Biochemist: The target is the KANL3/Tex30 alpha/beta hydrolase-like domain-containing protein from Candidatus Woesebacteria: MNLILLGGNGVDNKDWIEEIELILKPYFKSTQIQYYDHWKSGTELINLNKEVDKLIKNINLKAKYIIFAKSVGSLVATKAIFDEKILPIKCFFVGVPVHWAYKHNFDINKWFKNLKVPLTIIQHTNDPITSAKELKIFLKAEGVINYNLVEWPGNDHFYKELDRIKTFVINTAK

The starting nanobody is: QVQLQESGGGLVQPGGSLRLSCAASGTGFRPNINGWYRQAPGKERELVASISWRGRPHYAESVEGRFTISRDNVKNTLYLQMNSLKPEDTAMYYCRDSLYDSWGQGTQVTVSS

Co-folded model of the target and the binder:
């Protein structure tokens, strides 16, 4: 099983996704991080269309793969699925950023609408971007039924529980 | 909910130094003021330096080796030490908290011979 890892918007999230890859690497056939273009160019905001196009060029679409995505990475994944350009076996999302997407005019409602790919989502109860309760309401409103929303205590968007995330992914990737 | 205030800008000759500060305040804010950006006239705002959750710095290629980002979590203050300043460093400098997507008002840095 191949693992595709998608980080959050800012380059300050690069360390986080690299640490996740490092601890998951022994449990997957291959692991691959997408390094966003704006991390190198220094512009402040992801170019979502460009990153979706880059994603499909850089993954083996003929193999079985899982997507692991932090925050904005979930927008890359769901848009790519919505555009019918990828079909992962399942997705793991950490900290889905509904209100951030609204603020930046990303059409997250459209991309999540009736999403059929199995989702596992880890969300802090009081994530300041989108609480677990707000996320549950969002998923219901968009008709997403094939999901497991795992609520962990917390009031941040950092998700520093790396070992807990590792154990959860390993146990549920099968 | 986070309010950011930059300071430390000014007029300086080429080769000079400045130290920028960004103070954060407000209800519910956290110690993750994570980056300095700059905007020169007629250009887009660009990343100058950021600091990761592990405290590792990242620098734009144009400033690496000359600038140093640091953070004081006790004071909730982000710093940018700017050495060996060049005319092309002239810009309005902003700090950012990416969690709340908040910007300060900016501080002008002018490097002029």
């Amino acid at each position: 099983m191949n693992l595709i890892l998608l980080g959050g918007n800012g380059v300050d999230n690069k360390d986080w996704i690299e640490e996740i890859e490092l601890i998951l690497k022994p449990y997957f056939k291959s692991t691959q991080i997408q390094y966003y273009d704006h991390w190198k160019s220094g512009t402040e905001l992801i170019n979502l269309n460009k990153e979706v196009d880059k994603l499909i060029k850089n993954i083996n679409l003929k193999a079985k793969y899982i997507i692991f995505a932090k925050s904005v990475g979930s927008l890359v994944a769901t848009k790519a699925i919505f555009d019918e350009k990828i079909l992962p076996i399942k997705c793991f999302f950490v900290g889905v950023p509904v209100h951030w997407a609204y603020k930046h005019n990303f059409d997250i409602n459209k991309w999540f609408k009736n999403l059929k790919v199995p989702l596992t989502i880890i969300q802090h109860t009081n994530d300041p971007i989108t609480s677990a309760k707000e996320l549950k309401i969002f998923l219901k409103a968009e008709g997403v039924i094939n999901y497991n929303l795992v609520e962990w205590p917390g009031n941040d968007h950092f998700y520093k529980e790396l070992d807990r995330i590792k154990t959860f992914v390993i146990n549920t990737a099968k | 909910q986070v309010q950011l205030q930059e300071s430390g800008g000014g007029l300086v000759q080429p080769g000079g130094s400045l130290r920028l500060s960004c103070a954060a305040s407000g209800t519910g804010f956290r110690p993750n003021i994570n980056g300095w950006y700059r905007q020169a006239p007629g250009k887009e705002r660009e990343l100058v330096a950021s600091i990761s959750w592990r405290g590792r710095p990242h620098y734009a290629e144009s400033v690496e080796g000359r600038f140093t980002i640091s953070r004081d979590n006790v004071k909730n203050t982000l710093y940018l030490q700017m050495n060996s300043l060049k005319p092309e460093d002239t810009a309005m400098y902003y700090c950012r908290d990416s969690l709340y997507d908040s910007w300060g008002q900016g501080t002008q840095v002018t490097v002029s011979s």

Structural biologist: Every structure and outcome here is computed, not measured.

Biochemist: Numbering sequentially along each chain, take binder replacements N32S/N34T/I51P. N32 rests on target F158, N34 hydrogen-bonds to target D12, and I51 grazes D12. Does the grip weaken or strengthen?

Structural biologist: It weakens greatly in the prediction, with no reliable pose. Proline may distort the strand leading into CDR2, but no replacement is isolated.

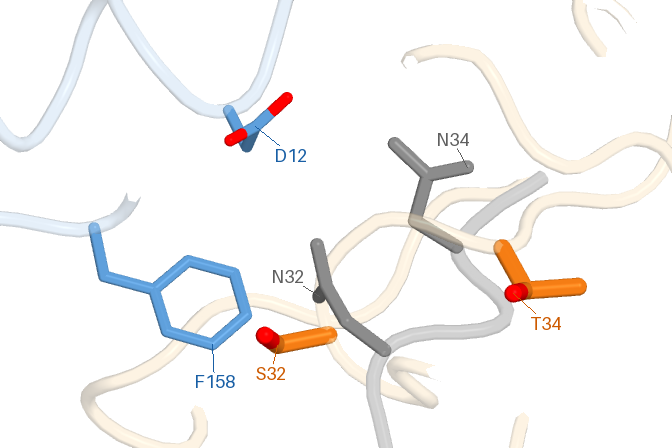
N32S/N34T near target D12 and F158, with old side chains gray, new ones orange and target residues blue. The close-ups each come from a single predicted structure, whose polar contacts are dashed; the text counts only contacts that most of the models share.

Biochemist: N32Y/I51R alters those contacts with target F158 and D12 differently. What happens to the complex?

Structural biologist: It is predicted to be far weaker, with no clear placement. Arginine may disrupt the nanobody's own packing at 51.

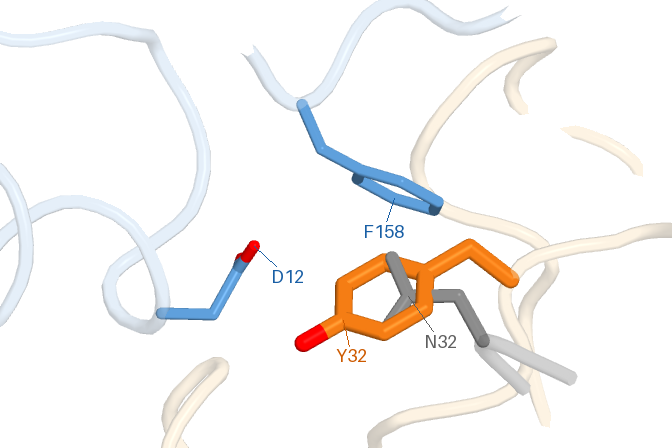
N32Y near target D12 and F158.

Biochemist: How does R30L/N32V/S50F/L99S look? R30 brushes target N155 and D156, N32 meets F158, S50 skims V11 and D12, and L99 covers P128 and I129.

Structural biologist: Very poor; modelled binding collapses and the pose is uncertain. Phenylalanine might crowd the interface, though any of these could contribute.

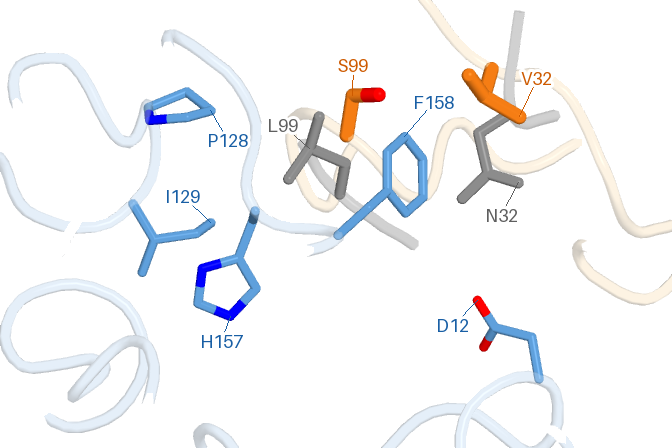
L99S/N32V near target P128, I129 and F158.

Biochemist: With R30G/R56K, R30 gives only that light touch, while R56 lies against target D15. Is the grip tighter or looser?

Structural biologist: Looser, by prediction. G30 makes no lasting contact, K56 forms a salt bridge with target D15, and binder L47 reaches target V11. Those contacts don't explain the decline.

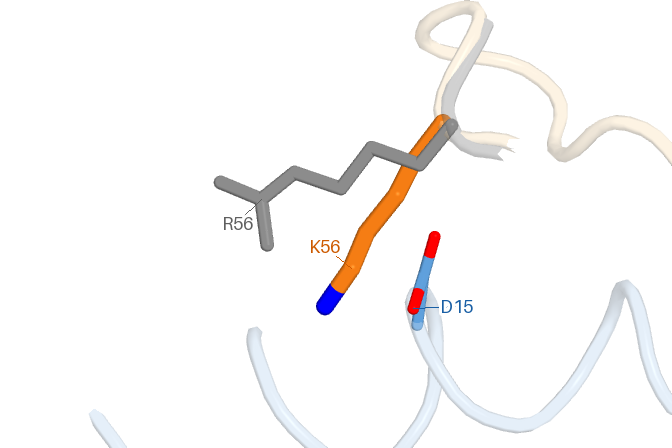
R56K beside target D15.

Biochemist: Does N32L/D101L strengthen or weaken the complex? N32 touches target F158; D101 salt-bridges to target K103 and hydrogen-bonds to H104.

Structural biologist: It strengthens the predicted complex and becomes the current lead. L32 stays on F158. L101 packs against target W100 and K103, keeping a backbone hydrogen bond to K103. Binder R96 gains a salt bridge to target E44, S98 reaches F158, and L99 makes a backbone hydrogen bond to W100. Burying leucine against aromatic rings probably outweighs an exposed charge pair, though the replacements share the credit.

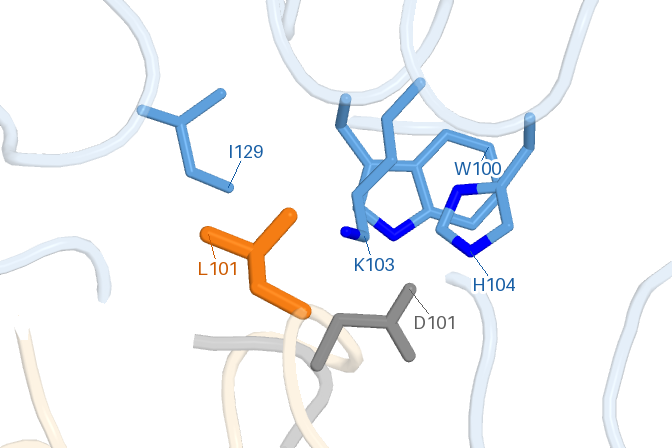
D101L among target W100, K103, H104 and I129.

Biochemist: How does N34T/R56K/L99A look? In the current lead, N34 hydrogen-bonds to target D12, R56 salt-bridges to D15, and L99 touches W100, P128, I129 and H157.

Structural biologist: Poor; predicted binding deteriorates. K56 preserves the bridge, but T34 loses the hydrogen bond and A99 retains only I129. Binder Y37 leaves target E44, and binder Y100 loses a backbone bond to target H104. The smaller side chains likely leave this pose underpacked.

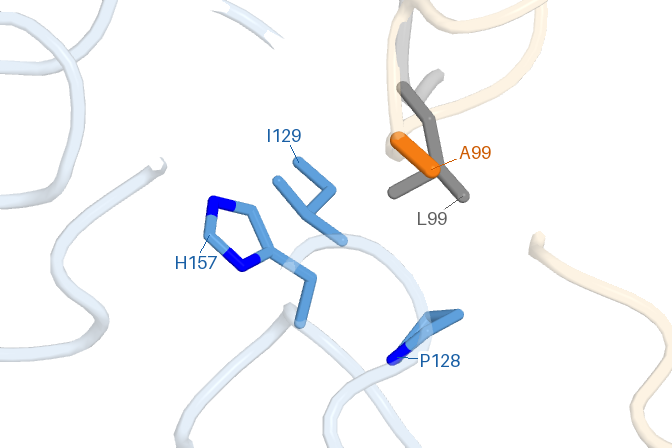
L99A near target P128, I129 and H157.

Biochemist: Consider H58R/Y100T. H58 sits on target V11. Binder Y100 contacts target G10, D12 and W100, hydrogen-bonding to D12 and H104. How does the grip respond?

Structural biologist: The computed grip is much weaker, without a trustworthy pose. Threonine probably cannot span tyrosine's contacts in this arrangement.

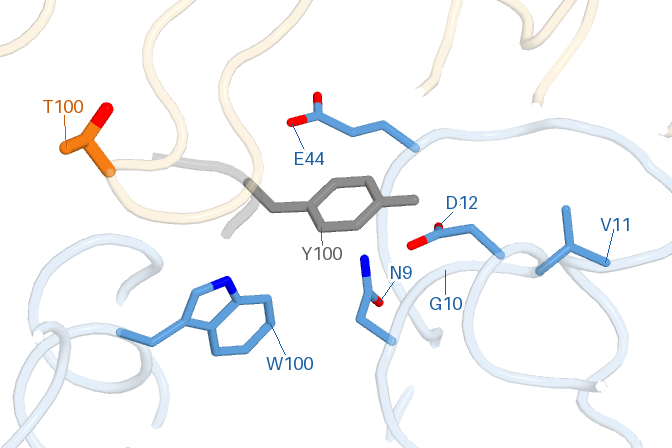
Y100T, overlaid on the earlier pose, near target G10, D12 and W100.

Biochemist: What does F29D/P31V/R56K/H58R do to the complex? F29 leans on target P128, P31 has no regular partner, R56 pairs with D15, and H58 meets V11.

Structural biologist: It weakens it severely in the model, and no convincing arrangement emerges. Losing both an aromatic ring and a rigid proline may unsettle CDR1.

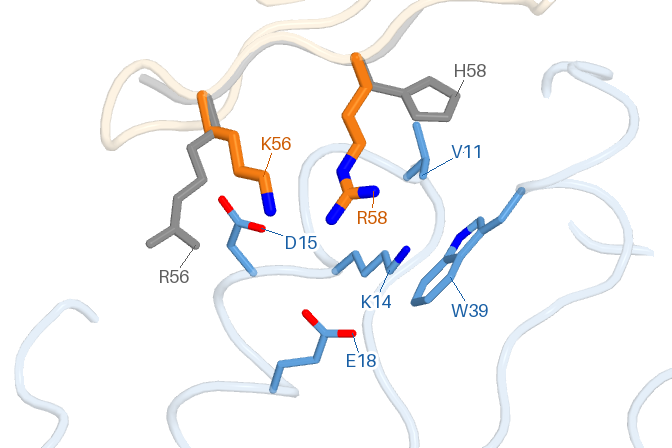
H58R/R56K, overlaid on the earlier pose, near target V11, K14, D15 and E18.

Biochemist: How about R30G/Y100T? R30 now has no consistent contact, while Y100 has its network around target D12.

Structural biologist: Predicted binding deteriorates sharply, leaving the placement unresolved. Again, nothing seems to compensate for the missing tyrosine.

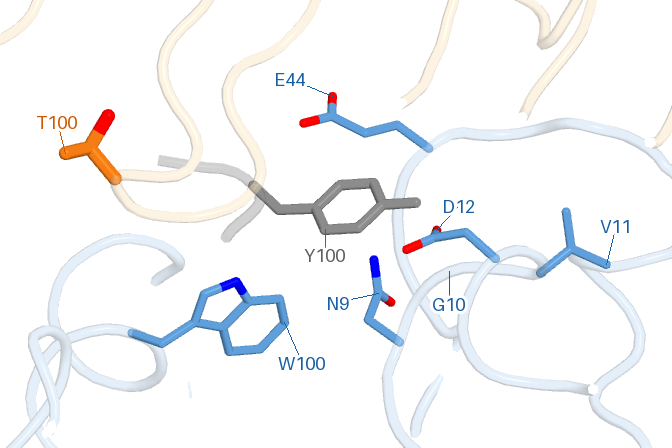
Y100T, overlaid on the earlier pose, near target N9, G10 and D12.

Biochemist: F29D/R30G/Y100T combines that pair with replacing the ring on target P128. Stronger or weaker grip?

Structural biologist: Far weaker than the current lead's, by prediction. D29 hydrogen-bonds to target N155, but G30 and T100 find no stable partners. Binder S98 leaves target F158, and L99 loses its bond to target W100. CDR3 appears to lose its footing.

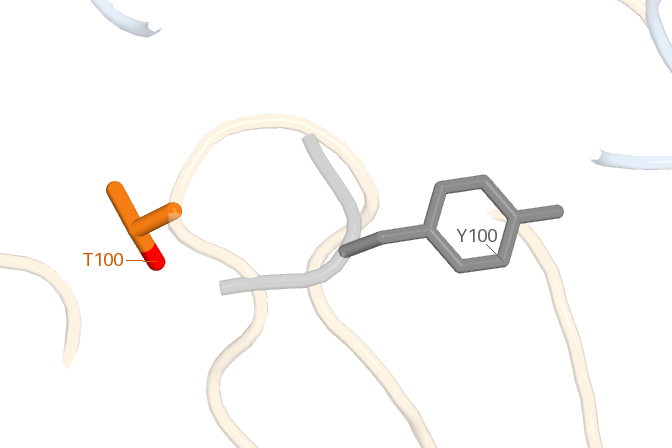
Y100T, with the old binder overlaid on the new pose and no target residue close enough to draw.

Biochemist: Does I51Y/S52Y/S98D/Y100F help or hurt the complex? I51 grazes target D12, S52 hydrogen-bonds to D15, S98 touches F158, and Y100 bonds to D12.

Structural biologist: It hurts the modelled complex badly; no dependable pose remains. Added CDR2 bulk, a new acid near target D12, or tyrosine's missing hydroxyl could each be responsible.

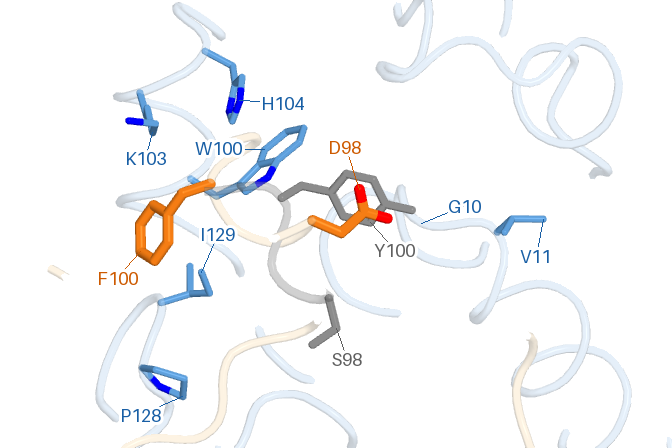
Y100F/S98D near target G10, V11, W100 and P128.

Biochemist: How does P57I/H58R/L99A/Y100T look? P57 has no persistent contact, H58 meets target V11, L99 covers P128, I129 and H157, and Y100 sits against G10, D12 and W100.

Structural biologist: Promising: predicted binding improves, making this the current lead. The pose shifts. R58 keeps V11 and salt-bridges to target D15, despite the like-charged K14 nearby. A99 pairs backbones with target H157, T100 rests on P128, and I57 stays free. Binder F29 reaches target N155 and R45 pairs backbones with E44, while Y37 leaves E44 and S52 leaves D15.

H58R/Y100T alone fares far worse, so P57I, L99A or both change its effect. Perhaps shrinking 99 and 100 together lets CDR3 settle differently.

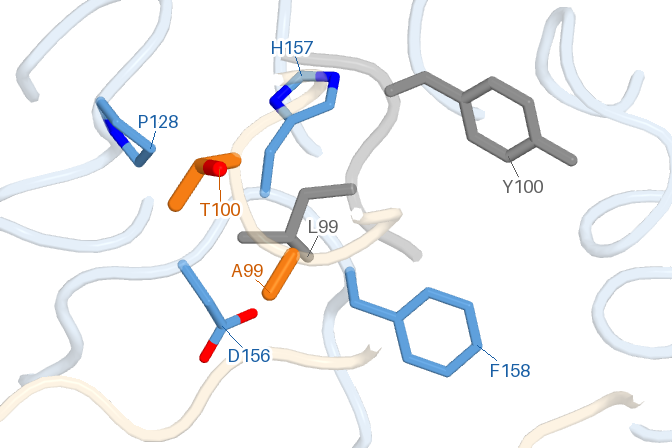
Y100T/L99A near target P128, D156, H157 and F158, with the old binder overlaid on the new pose.

Biochemist: Does F29K/N34K/T100Y weaken or strengthen the grip? F29 now lies on target N155 and D156, N34 bonds to D12, and T100 touches P128.

Structural biologist: It weakens the predicted grip greatly. K29 touches N155, K34 salt-bridges to D12, and Y100 hydrogen-bonds to D12, but binder L101 loses target W100. Pulling toward D12 may cost more useful packing.

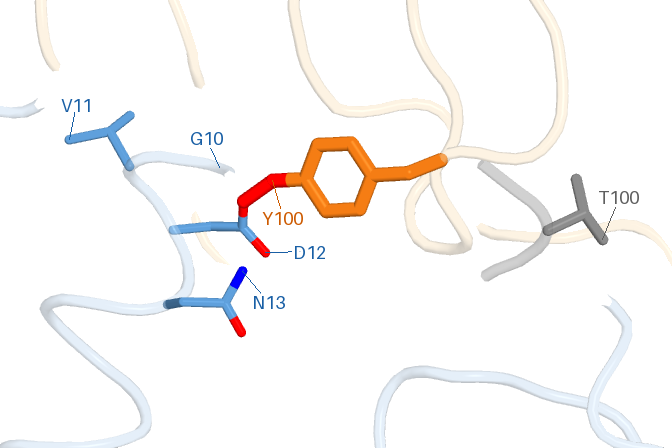
T100Y near target G10, V11, D12 and N13, with the old binder overlaid on the new pose.

Biochemist: And the complex with W53L/S98R/A99F/T100V? W53 covers target F158, K160 and L162, S98 contacts D12 and F158, A99 pairs with H157, and T100 meets P128.

Structural biologist: It is computed to be much weaker, with no credible pose. Leucine offers less surface than tryptophan, and the enlarged CDR3 may not fit.

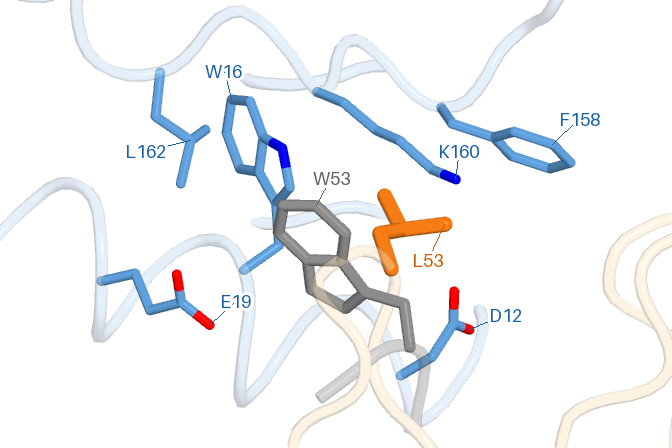
W53L near target W16, F158, K160 and L162.

Biochemist: How does F29T/N34T/R56K look? F29 lies against target N155 and D156, N34 bonds to D12, and R56 salt-bridges to D15 and E18, close to K14.

Structural biologist: Promising: modelled binding improves, and this becomes the current lead. T29 keeps both neighbors and hydrogen-bonds to N155's backbone. T34 only skims D12, K56 only skims D15, and binder Y37 regains target E44. Threonine plausibly suits that polar loop, and repulsion from K14 may ease. N34T/R56K also appears in a losing step in the earlier pose, so context may matter.

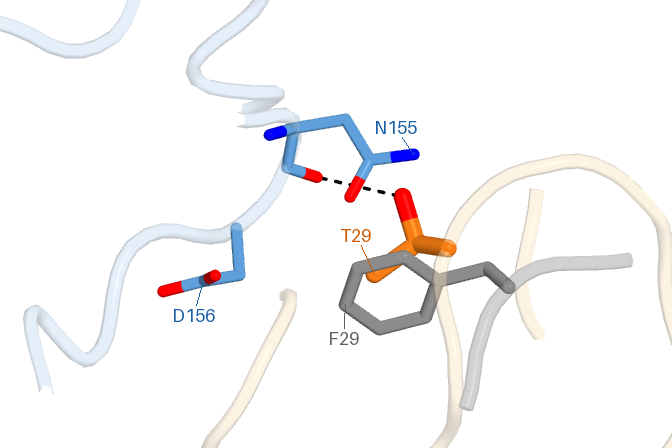
F29T beside target N155 and D156.

Biochemist: What happens to the grip with G28H/R58P/S98T/A99D? G28's backbone bonds to target N155, R58 contacts V11 and D15, S98 meets D12 and F158, and A99 pairs with H157.

Structural biologist: It falls steeply in the prediction, and the placement is unreliable. Proline forfeits the salt bridge, and aspartate may be repelled by target D156.

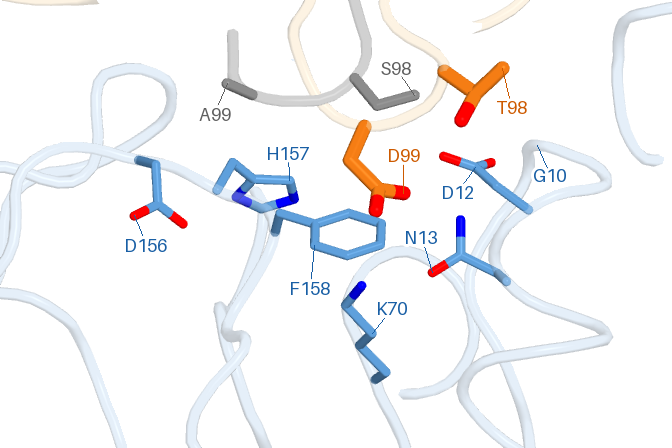
A99D/S98T, overlaid on the earlier pose, near target D12, D156, H157 and F158.

Biochemist: Does L32Y/R58H/A99Y strengthen or weaken the complex? L32 rests on target F158, R58 engages V11 and D15, and A99 bonds to H157.

Structural biologist: It weakens the predicted complex greatly. Y32 keeps F158, and H58 only hydrogen-bonds to D15. Y99 keeps the H157 bond, touches target D156 and F158, and hydrogen-bonds to K160. Binder S52 reaches target D15 and K56 bridges to E18. However, binder G28 and T29 lose their backbone-mediated bonds to target N155, although T29 finds another bond to it and leaves D156. The tyrosines may displace CDR1.

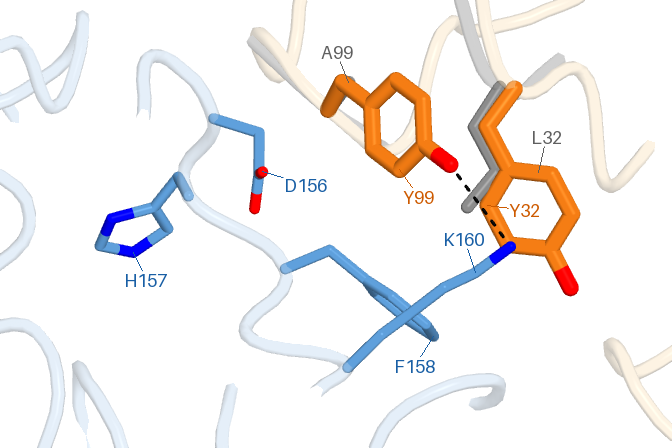
A99Y/L32Y near target D156, H157, F158 and K160.

Biochemist: Which design is best overall?

Structural biologist: The one carrying F29T/N32L/N34T/R56K/P57I/H58R/L99A/Y100T/D101L, with a confidently modelled interface and far better predicted binding than the start: QVQLQESGGGLVQPGGSLRLSCAASGTGTRPLITGWYRQAPGKERELVASISWRGKIRYAESVEGRFTISRDNVKNTLYLQMNSLKPEDTAMYYCRDSATLSWGQGTQVTVSS

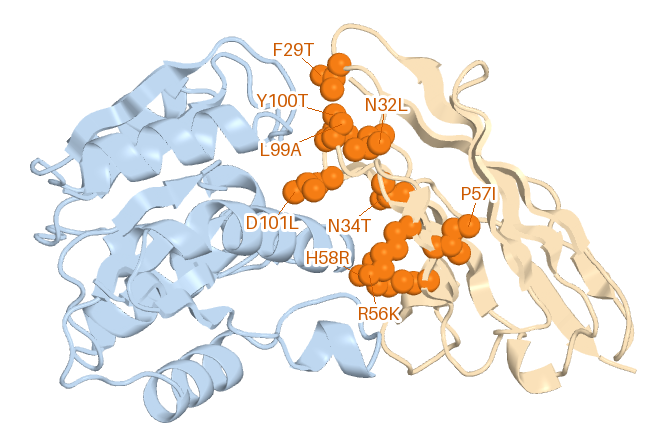
The final complex, target pale blue and binder pale orange, with changed side chains as orange spheres.

Biochemist: What does this target want from a binder?

Structural biologist: The predictions favor hydrophobic cover: binder L32 and W53 on target F158, W53 also on K160 and L162, and L101 on W100, I129 and H157. They favor small residues along the target's loops, with G28 and T29 bonding to N155, S98 to D12, A99 to H157, and T100 resting on P128. Binder arginines 54 and 58 complement target E19 and D15, while framework Y37, R45, L47 and W103 hold target G42 and E44.

They disfavor combinations adding bulk at binder 98 and 99, replacing I51, or sacrificing packing for another salt bridge. Because replacements come in groups, these preferences are inferences, and those at 99 and 100 appear to depend on the pose.